A phenylalanine projecting from a strand marked the site on this target, a metal-binding protein from Pseudomonadota. Hydrophobic side chains surrounded it, and an arginine-bearing helix ran alongside.

Target sequence: MNARAIFLSAAVSVLSATAAAAQTVAVFKDAGCGCCGGWIAHMQQNGFSVDAANVEPERMQQVKSRAGISSDIASCHTAFVEGYFVEGHVPAEDVERLISQRPDAAGLAAPGMPLGSPGMEGSGAQRYQVLLVLKDGTTEVFAVH

Starting minibinder, 67 residues: DVEDMSLDELFDLRVDIILSGNNSKENVKIIQDLKRAIDEVDKSGDPKMLEELKSKYSAIIRKYLSQ

The two are predicted to dock like this:
Amino acid sequence: MNARAIFLSAAVSVLSATAAAAQTVAVFKDAGCGCCGGWIAHMQQNGFSVDAANVEPERMQQVKSRAGISSDIASCHTAFVEGYFVEGHVPAEDVERLISQRPDAAGLAAPGMPLGSPGMEGSGAQRYQVLLVLKDGTTEVFAVH
Amino acid sequence: DVEDMSLDELFDLRVDIILSGNNSKENVKIIQDLKRAIDEVDKSGDPKMLEELKSKYSAIIRKYLSQ
């Protein structure tokens, strides 16, 4: 009786890890934006692949205009994932929920640069909202942090 | 016309393809290649990579421009 055939399965258990290919986040930012770099690092630490482009202010305005991002929700950088915009220092957990739920929306925004948001981890945290931005430009609260 | 597209027009094209959410292998590839070519012009002033991209992707770029 040869019991050796039972232990061959251990070598095959590797490898569906490629099925969880990192979601790619396209980022547009000013070259000197330190807090944008902090947000990018946060996203990378949470399993996103980031392609960042440094753009001049005029091109940043073109990006926001083409995406339908009004000044009321605007931030220092603009990102895109799976056809949604992600405006500003939105936590990765909210981006993950967005692409999991796939609402009929334009994107997410964390307007401005809220203290304590990803990339803004200085002293003093404030509470802030992440907004779901609908295609007609209206907003709903998506998360509170 | 593709050969006459400015850097700014190609930048806007890349944004439009990203916003489409169409993740075909072809679209992913042109988005990545556009970024590298634009970055090279912005960094060095050398348009060689961008001009090669226009030639390589002329058919798909025309398709996007006709929409």

All structures and binding effects described here were computed, not measured.

Initially, the binder's first helix laid F11, V15 and I18 against that phenylalanine, target F28, while binder D8, D12, D16 and D42 formed salt bridges with target R59 or R66. Each candidate carried mutations in the binder and was compared with the reference, the best design up to that point.

## Candidate 1

V15M, L19I, N23H and D42E together ranked lower than the starting design. M15 and H23 added contacts, but I19 lost target A67, E42 lost the salt bridge to target R59, and binder D12 switched from target R66 to R59. These losses may have outweighed the gains.

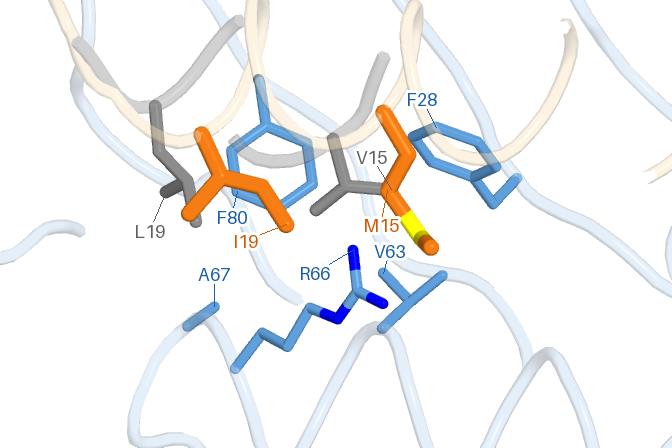
L19I and V15M near target F28, V63, R66, A67 and F80, with old side chains gray, new ones orange and target residues blue. Each close-up shows one of several predicted models, with close polar atoms joined by dashes; the text follows the consensus of the predictions, so the two can differ.

## Candidate 2

F11D with D16W was predicted to bind far worse, and the binder could not be placed reliably. F11 had rested on target F28, V55, R59 and V63, and D16 had paired with target R66. Burying a carboxylate and removing a salt bridge were both plausible costs.

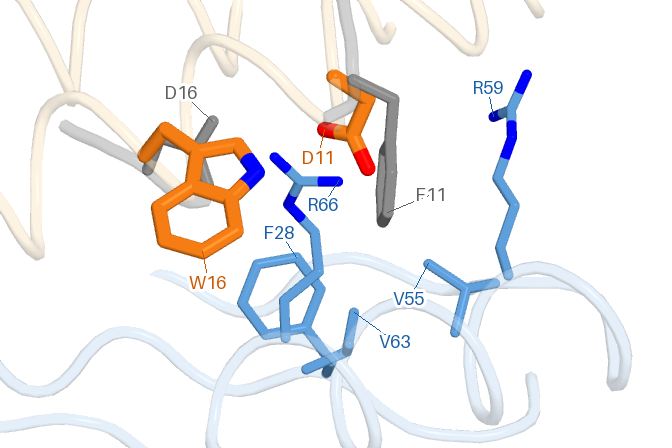
F11D and D16W laid onto the earlier pose, near target F28, V55, R59, V63 and R66.

## Candidate 3

With F11E and K35F, computed binding fell sharply. No dependable complex emerged. Position 11 again offered a charge to a largely nonpolar patch, while the second helix gave up a lysine that had hydrogen-bonded to the backbone of target A52.

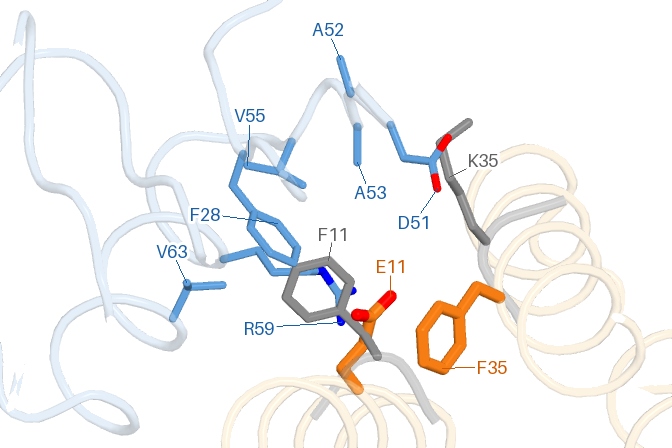
F11E and K35F with target F28, D51, A52 and R59.

## Candidate 4

F11L plus D42E was far inferior by the score, and its placement was uncertain. The smaller leucine may have fitted the patch around target F28 poorly in this setting, or the longer glutamate may have missed target R59.

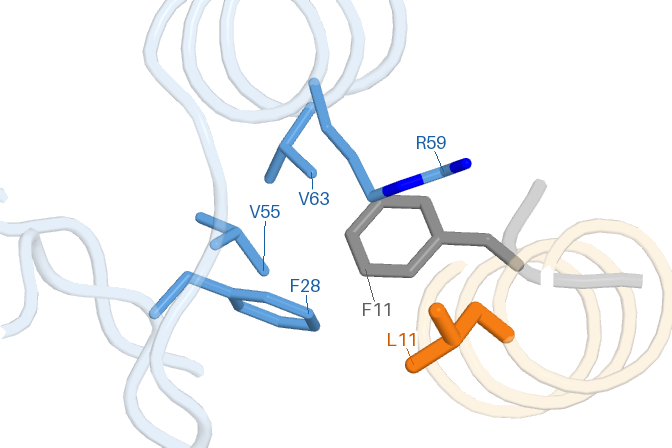
F11L with target F28, V55, R59 and V63.

## Candidate 5

D8S, R14I, A59V and I61K were predicted to be harmful as a set. S8 traded the salt bridge with target R59 for hydrogen bonds to target Q62, and I14 lost a marginal contact with target F28. Binder K35 also lost its hydrogen bond. The third-helix mutations lay outside the interface.

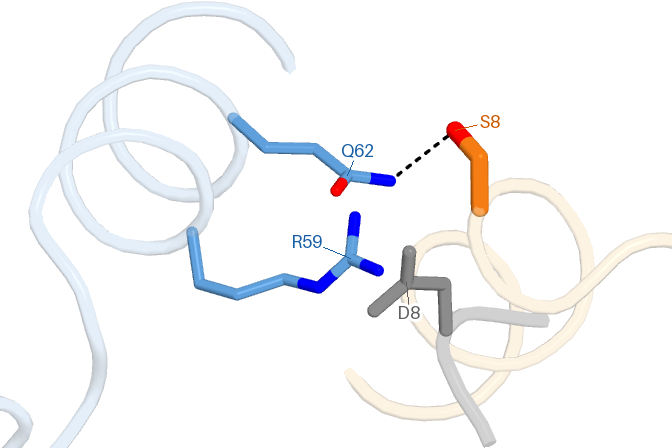
D8S beside target R59 and Q62.

## Candidate 6

R14N with G21L ranked about level with the starting design, which remained the reference. N14 made no lasting contact, and L21, in a loop, only grazed target E82 and G83, as glycine had. Binder F11 and V15 slid from target F28 toward Q62 and V63, apparently an even exchange.

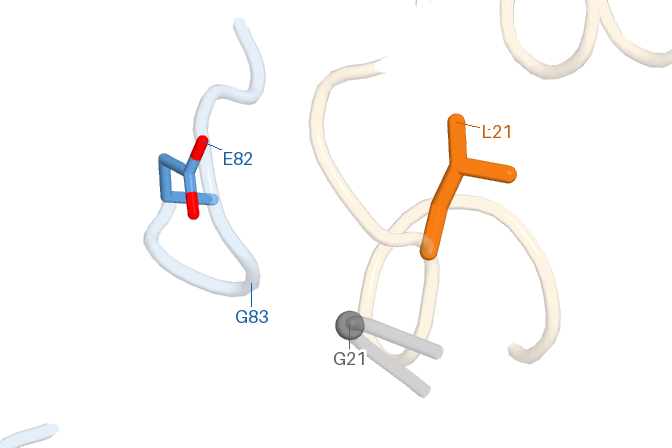
G21L beside target E82 and G83.

## Candidate 7

N27D with K35Y was predicted to bind better and became the reference. Neither new side chain touched the target steadily, and the lysine's contacts with target D51 and A52 disappeared. Elsewhere, binder D8 gained a backbone hydrogen bond to target Q62, and binder R14 settled on target F28. The benefit may therefore have been indirect.

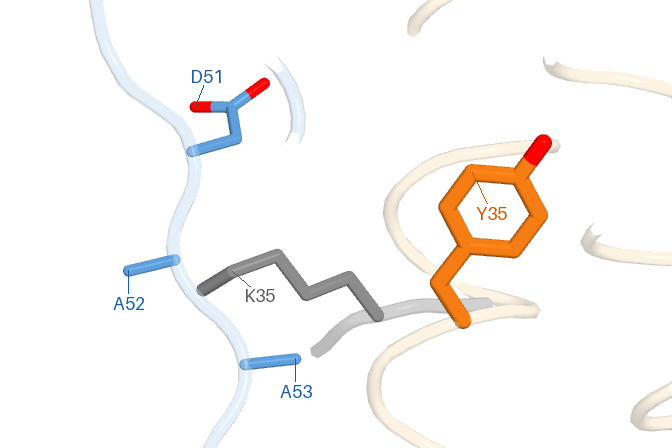
K35Y near target D51, A52 and A53.

## Candidate 8

D8W, R14Y, L19D and D39M together ranked far lower. The modelled arrangement was unreliable. Possible causes included losing the D8 salt bridge to target R59 and putting a charge where L19 had covered nonpolar target A67 and F80.

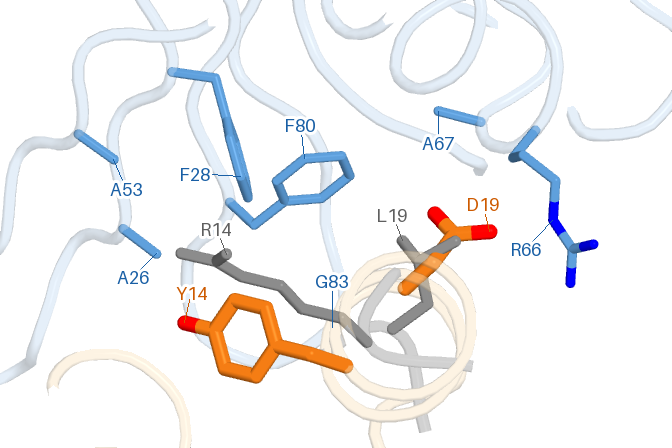
L19D and R14Y with target F28, A53, A67 and F80.

## Candidate 9

Computed binding dropped steeply with D1S and Q32M. Position 1 stayed clear of the target, whereas M32 spread over target A26, F28, D51 and A52, where glutamine had only brushed D51. The binder shifted, separating its D8 backbone from target Q62 and its R14 from target F28. These mixed changes did not readily explain so large a drop.

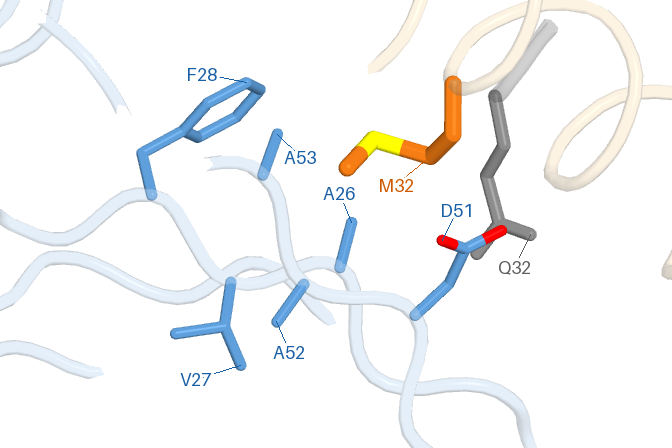
Q32M near target A26, F28, D51 and A52, with the old binder laid onto the new pose.

## Candidate 10

D8L with L19G was predicted to be very harmful, and no binding mode was well defined. Leucine could not form a salt bridge with target R59. Glycine left no side chain for target A67 and F80 and may also have loosened the first helix.

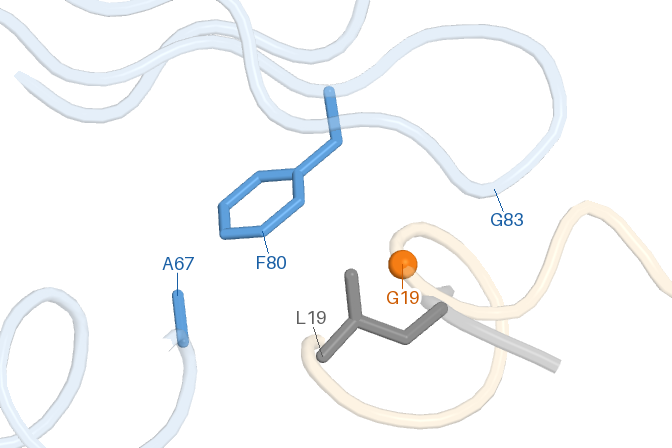
L19G with target A67, F80 and G83.

## Candidate 11

The pair D12E and D16E was inferior by the score. Both glutamates formed salt bridges from the first helix to target R66, but the hydrogen bond from position 12 to target Q62 was lost. That loss, or the cost of ordering longer side chains, may have outweighed the added pairing.

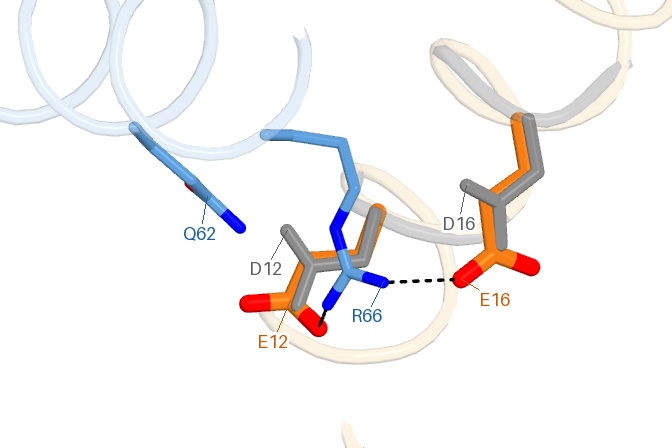
D12E and D16E beside target Q62 and R66.

## Candidate 12

With L7Q and R14I, computed binding went down. Q7 kept little of the leucine's contact with target R59, I14 did not reach target F28, and the binder moved. Poorer packing along the first helix was a possible cause.

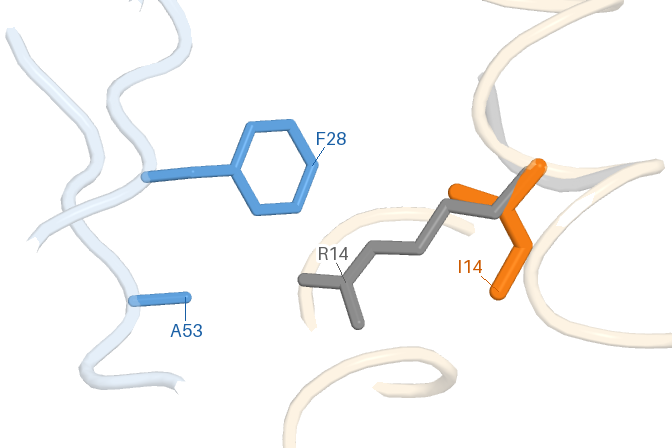
R14I near target F28 and A53.

## Candidate 13

L7W with R14F ranked far lower. Neither ring kept its predecessor's contact, with target R59 and F28 respectively, and binder D42 lost its salt bridge to R59. The bulky side chains may have forced the accompanying shift in position.

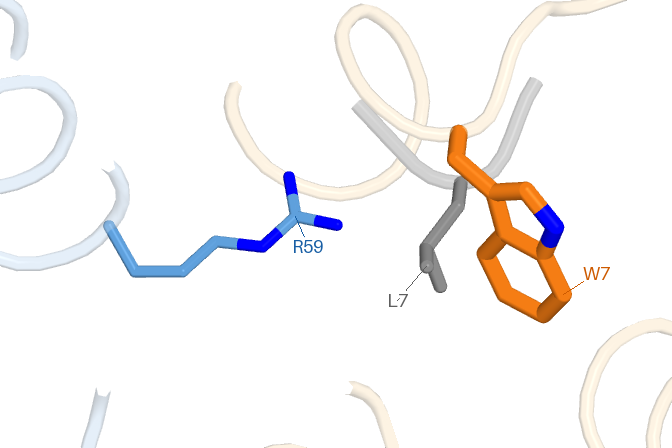
L7W near target R59.

## Candidate 14

I18F with Q32M was superior by the score and became the reference. F18 brought a larger, aromatic surface to the same partners, target A26, F28 and F80. M32 covered target A26, F28 and D51 to A53, and the shifted binder brought V15 onto target A67 and F80. Since Q32M had also been in candidate 9, its value probably depended on its companions.

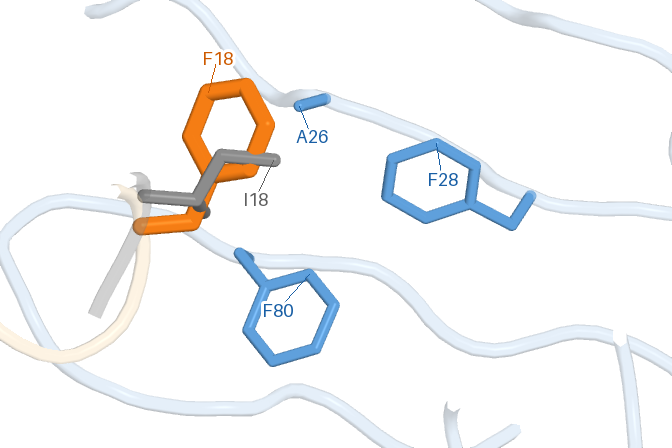
I18F against target A26, F28 and F80.

## Candidate 15

D4N with N23T was predicted to bind far worse. Both loop positions lacked steady contact with the target before and after, so the interface offered no explanation.

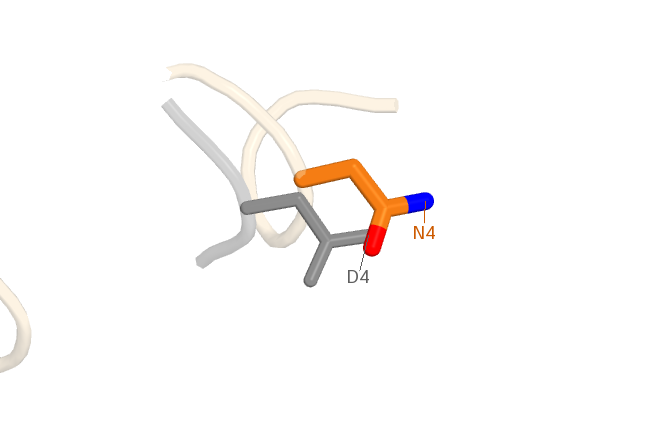
D4N, with no target residue near enough to be drawn.

## Candidate 16

F18D and L19E sent computed binding sharply down. D18 kept target F80 but lost A26 and F28, while E19 hydrogen-bonded to the backbone of target A67 and left F80. Carboxylates are costly to strip of water, and this nonpolar patch probably gave little in return.

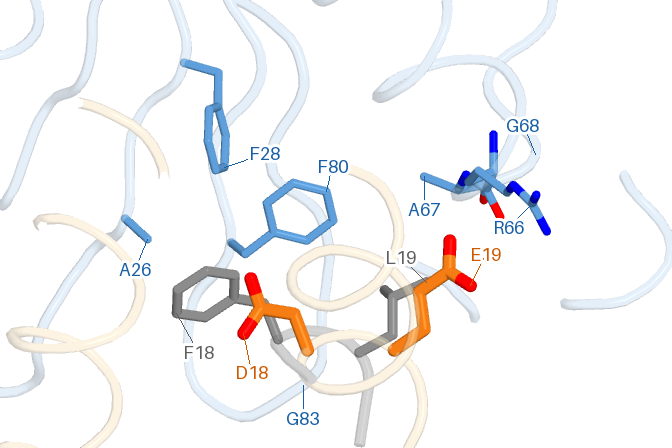
L19E and F18D near target A26, F28, A67 and F80.

## Candidate 17

V15Y, F18Y, M32Y and R36N together were far inferior by the score. No trustworthy placement was found. The tyrosines may have crowded the hydrophobic center, and asparagine could not reproduce the salt bridge from binder R36 to target D51.

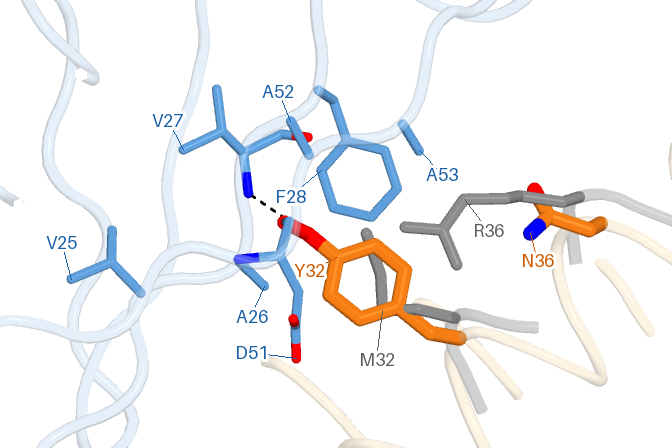
M32Y and R36N with target A26, F28, D51 and A52.

## Candidate 18

Computed binding went up with R14I and E40A, and both were carried forward. I14 only skimmed target F28, where arginine had rested, and position 40 stayed off the interface. Binder Y35, however, now lay on target F28 and A53 and hydrogen-bonded to the backbone of N54. The shorter residue 14 may have made room for it in this pose, although R14I had brought no such rearrangement in the lower-ranked candidates 5 and 12.

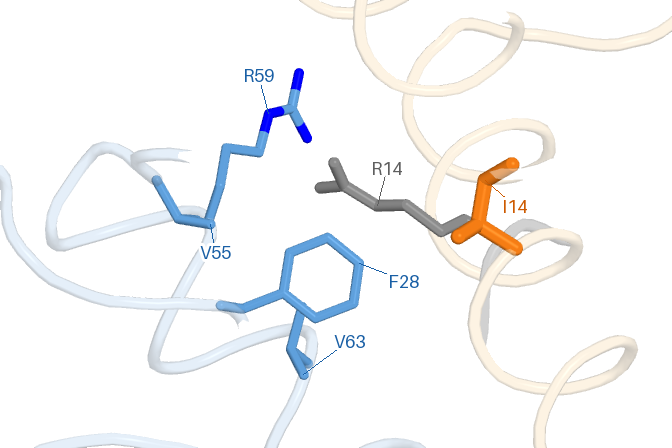
R14I near target F28, V55, R59 and V63.

## Candidate 19

D1S, F11L, N23T and K25D together ranked higher and gave the new reference. F11 had by then retained only target R59, whereas L11 also reached Q62 and V63, a changed setting that may explain the contrast with candidate 4. On the second helix, D25 replaced the lysine's glancing contacts with hydrogen bonds to target T24, despite lying near the like charge of target E82. S1 and T23 made no steady contact, and no single mutation could be credited.

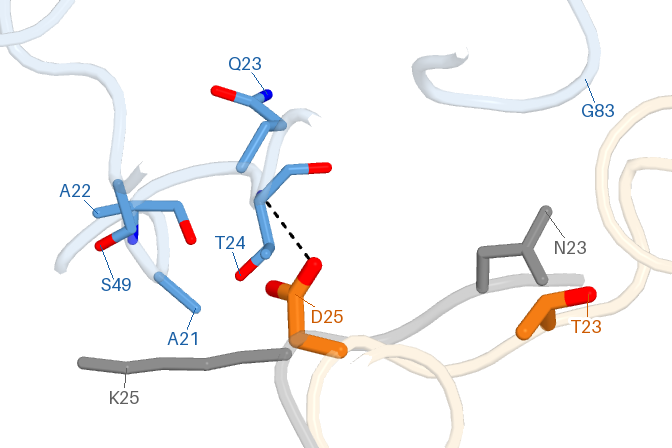
K25D and N23T near target Q23, T24, S49 and G83.

## The resulting design

Candidate 19 was the best overall and was predicted to bind far better than the start, with a confidently modelled interface. It carried D1S, F11L, R14I, I18F, N23T, K25D, N27D, Q32M, K35Y and E40A.

Final sequence: SVEDMSLDELLDLIVDIFLSGNTSDEDVKIIMDLYRAIDAVDKSGDPKMLEELKSKYSAIIRKYLSQ

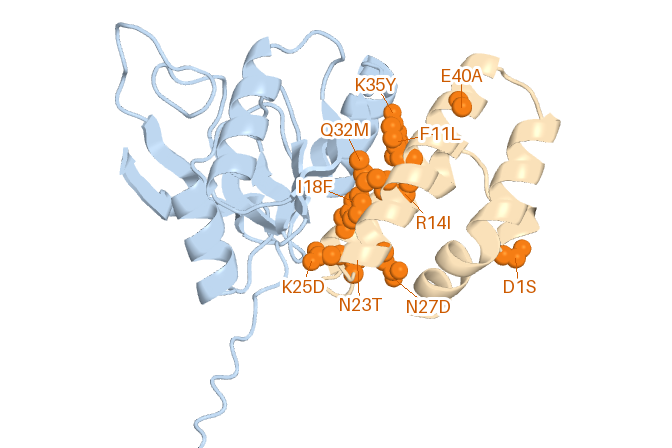
The whole final complex, with the target pale blue, the binder pale orange and side chains that differ from the start as orange spheres.

## What this target wants

The predictions favored a continuous hydrophobic face over target A26, F28, V63, A67 and F80. The binder's first helix supplied a nonpolar residue at 11 (leucine or phenylalanine, depending on context), a compact valine at 15, phenylalanine at 18 and leucine at 19. Its second helix added a flexible methionine at 32 and a tyrosine at 35 that both packed and hydrogen-bonded.

Around that face, the predictions favored polar partners: binder aspartates at 8 and 42 for target R59, at 12 and 16 for target R66 and at 25 for target T24, with binder R36 and K43 meeting target D51 and E56.

Because mutations always came in groups, individual preferences remained inferences. The predictions favored avoiding acids at binder positions 11, 18 and 19, glycine at 19, replacement or lengthening of the arginine-facing aspartates, and several added aromatic rings at once, whether at 7 and 14 or at 15 and 32.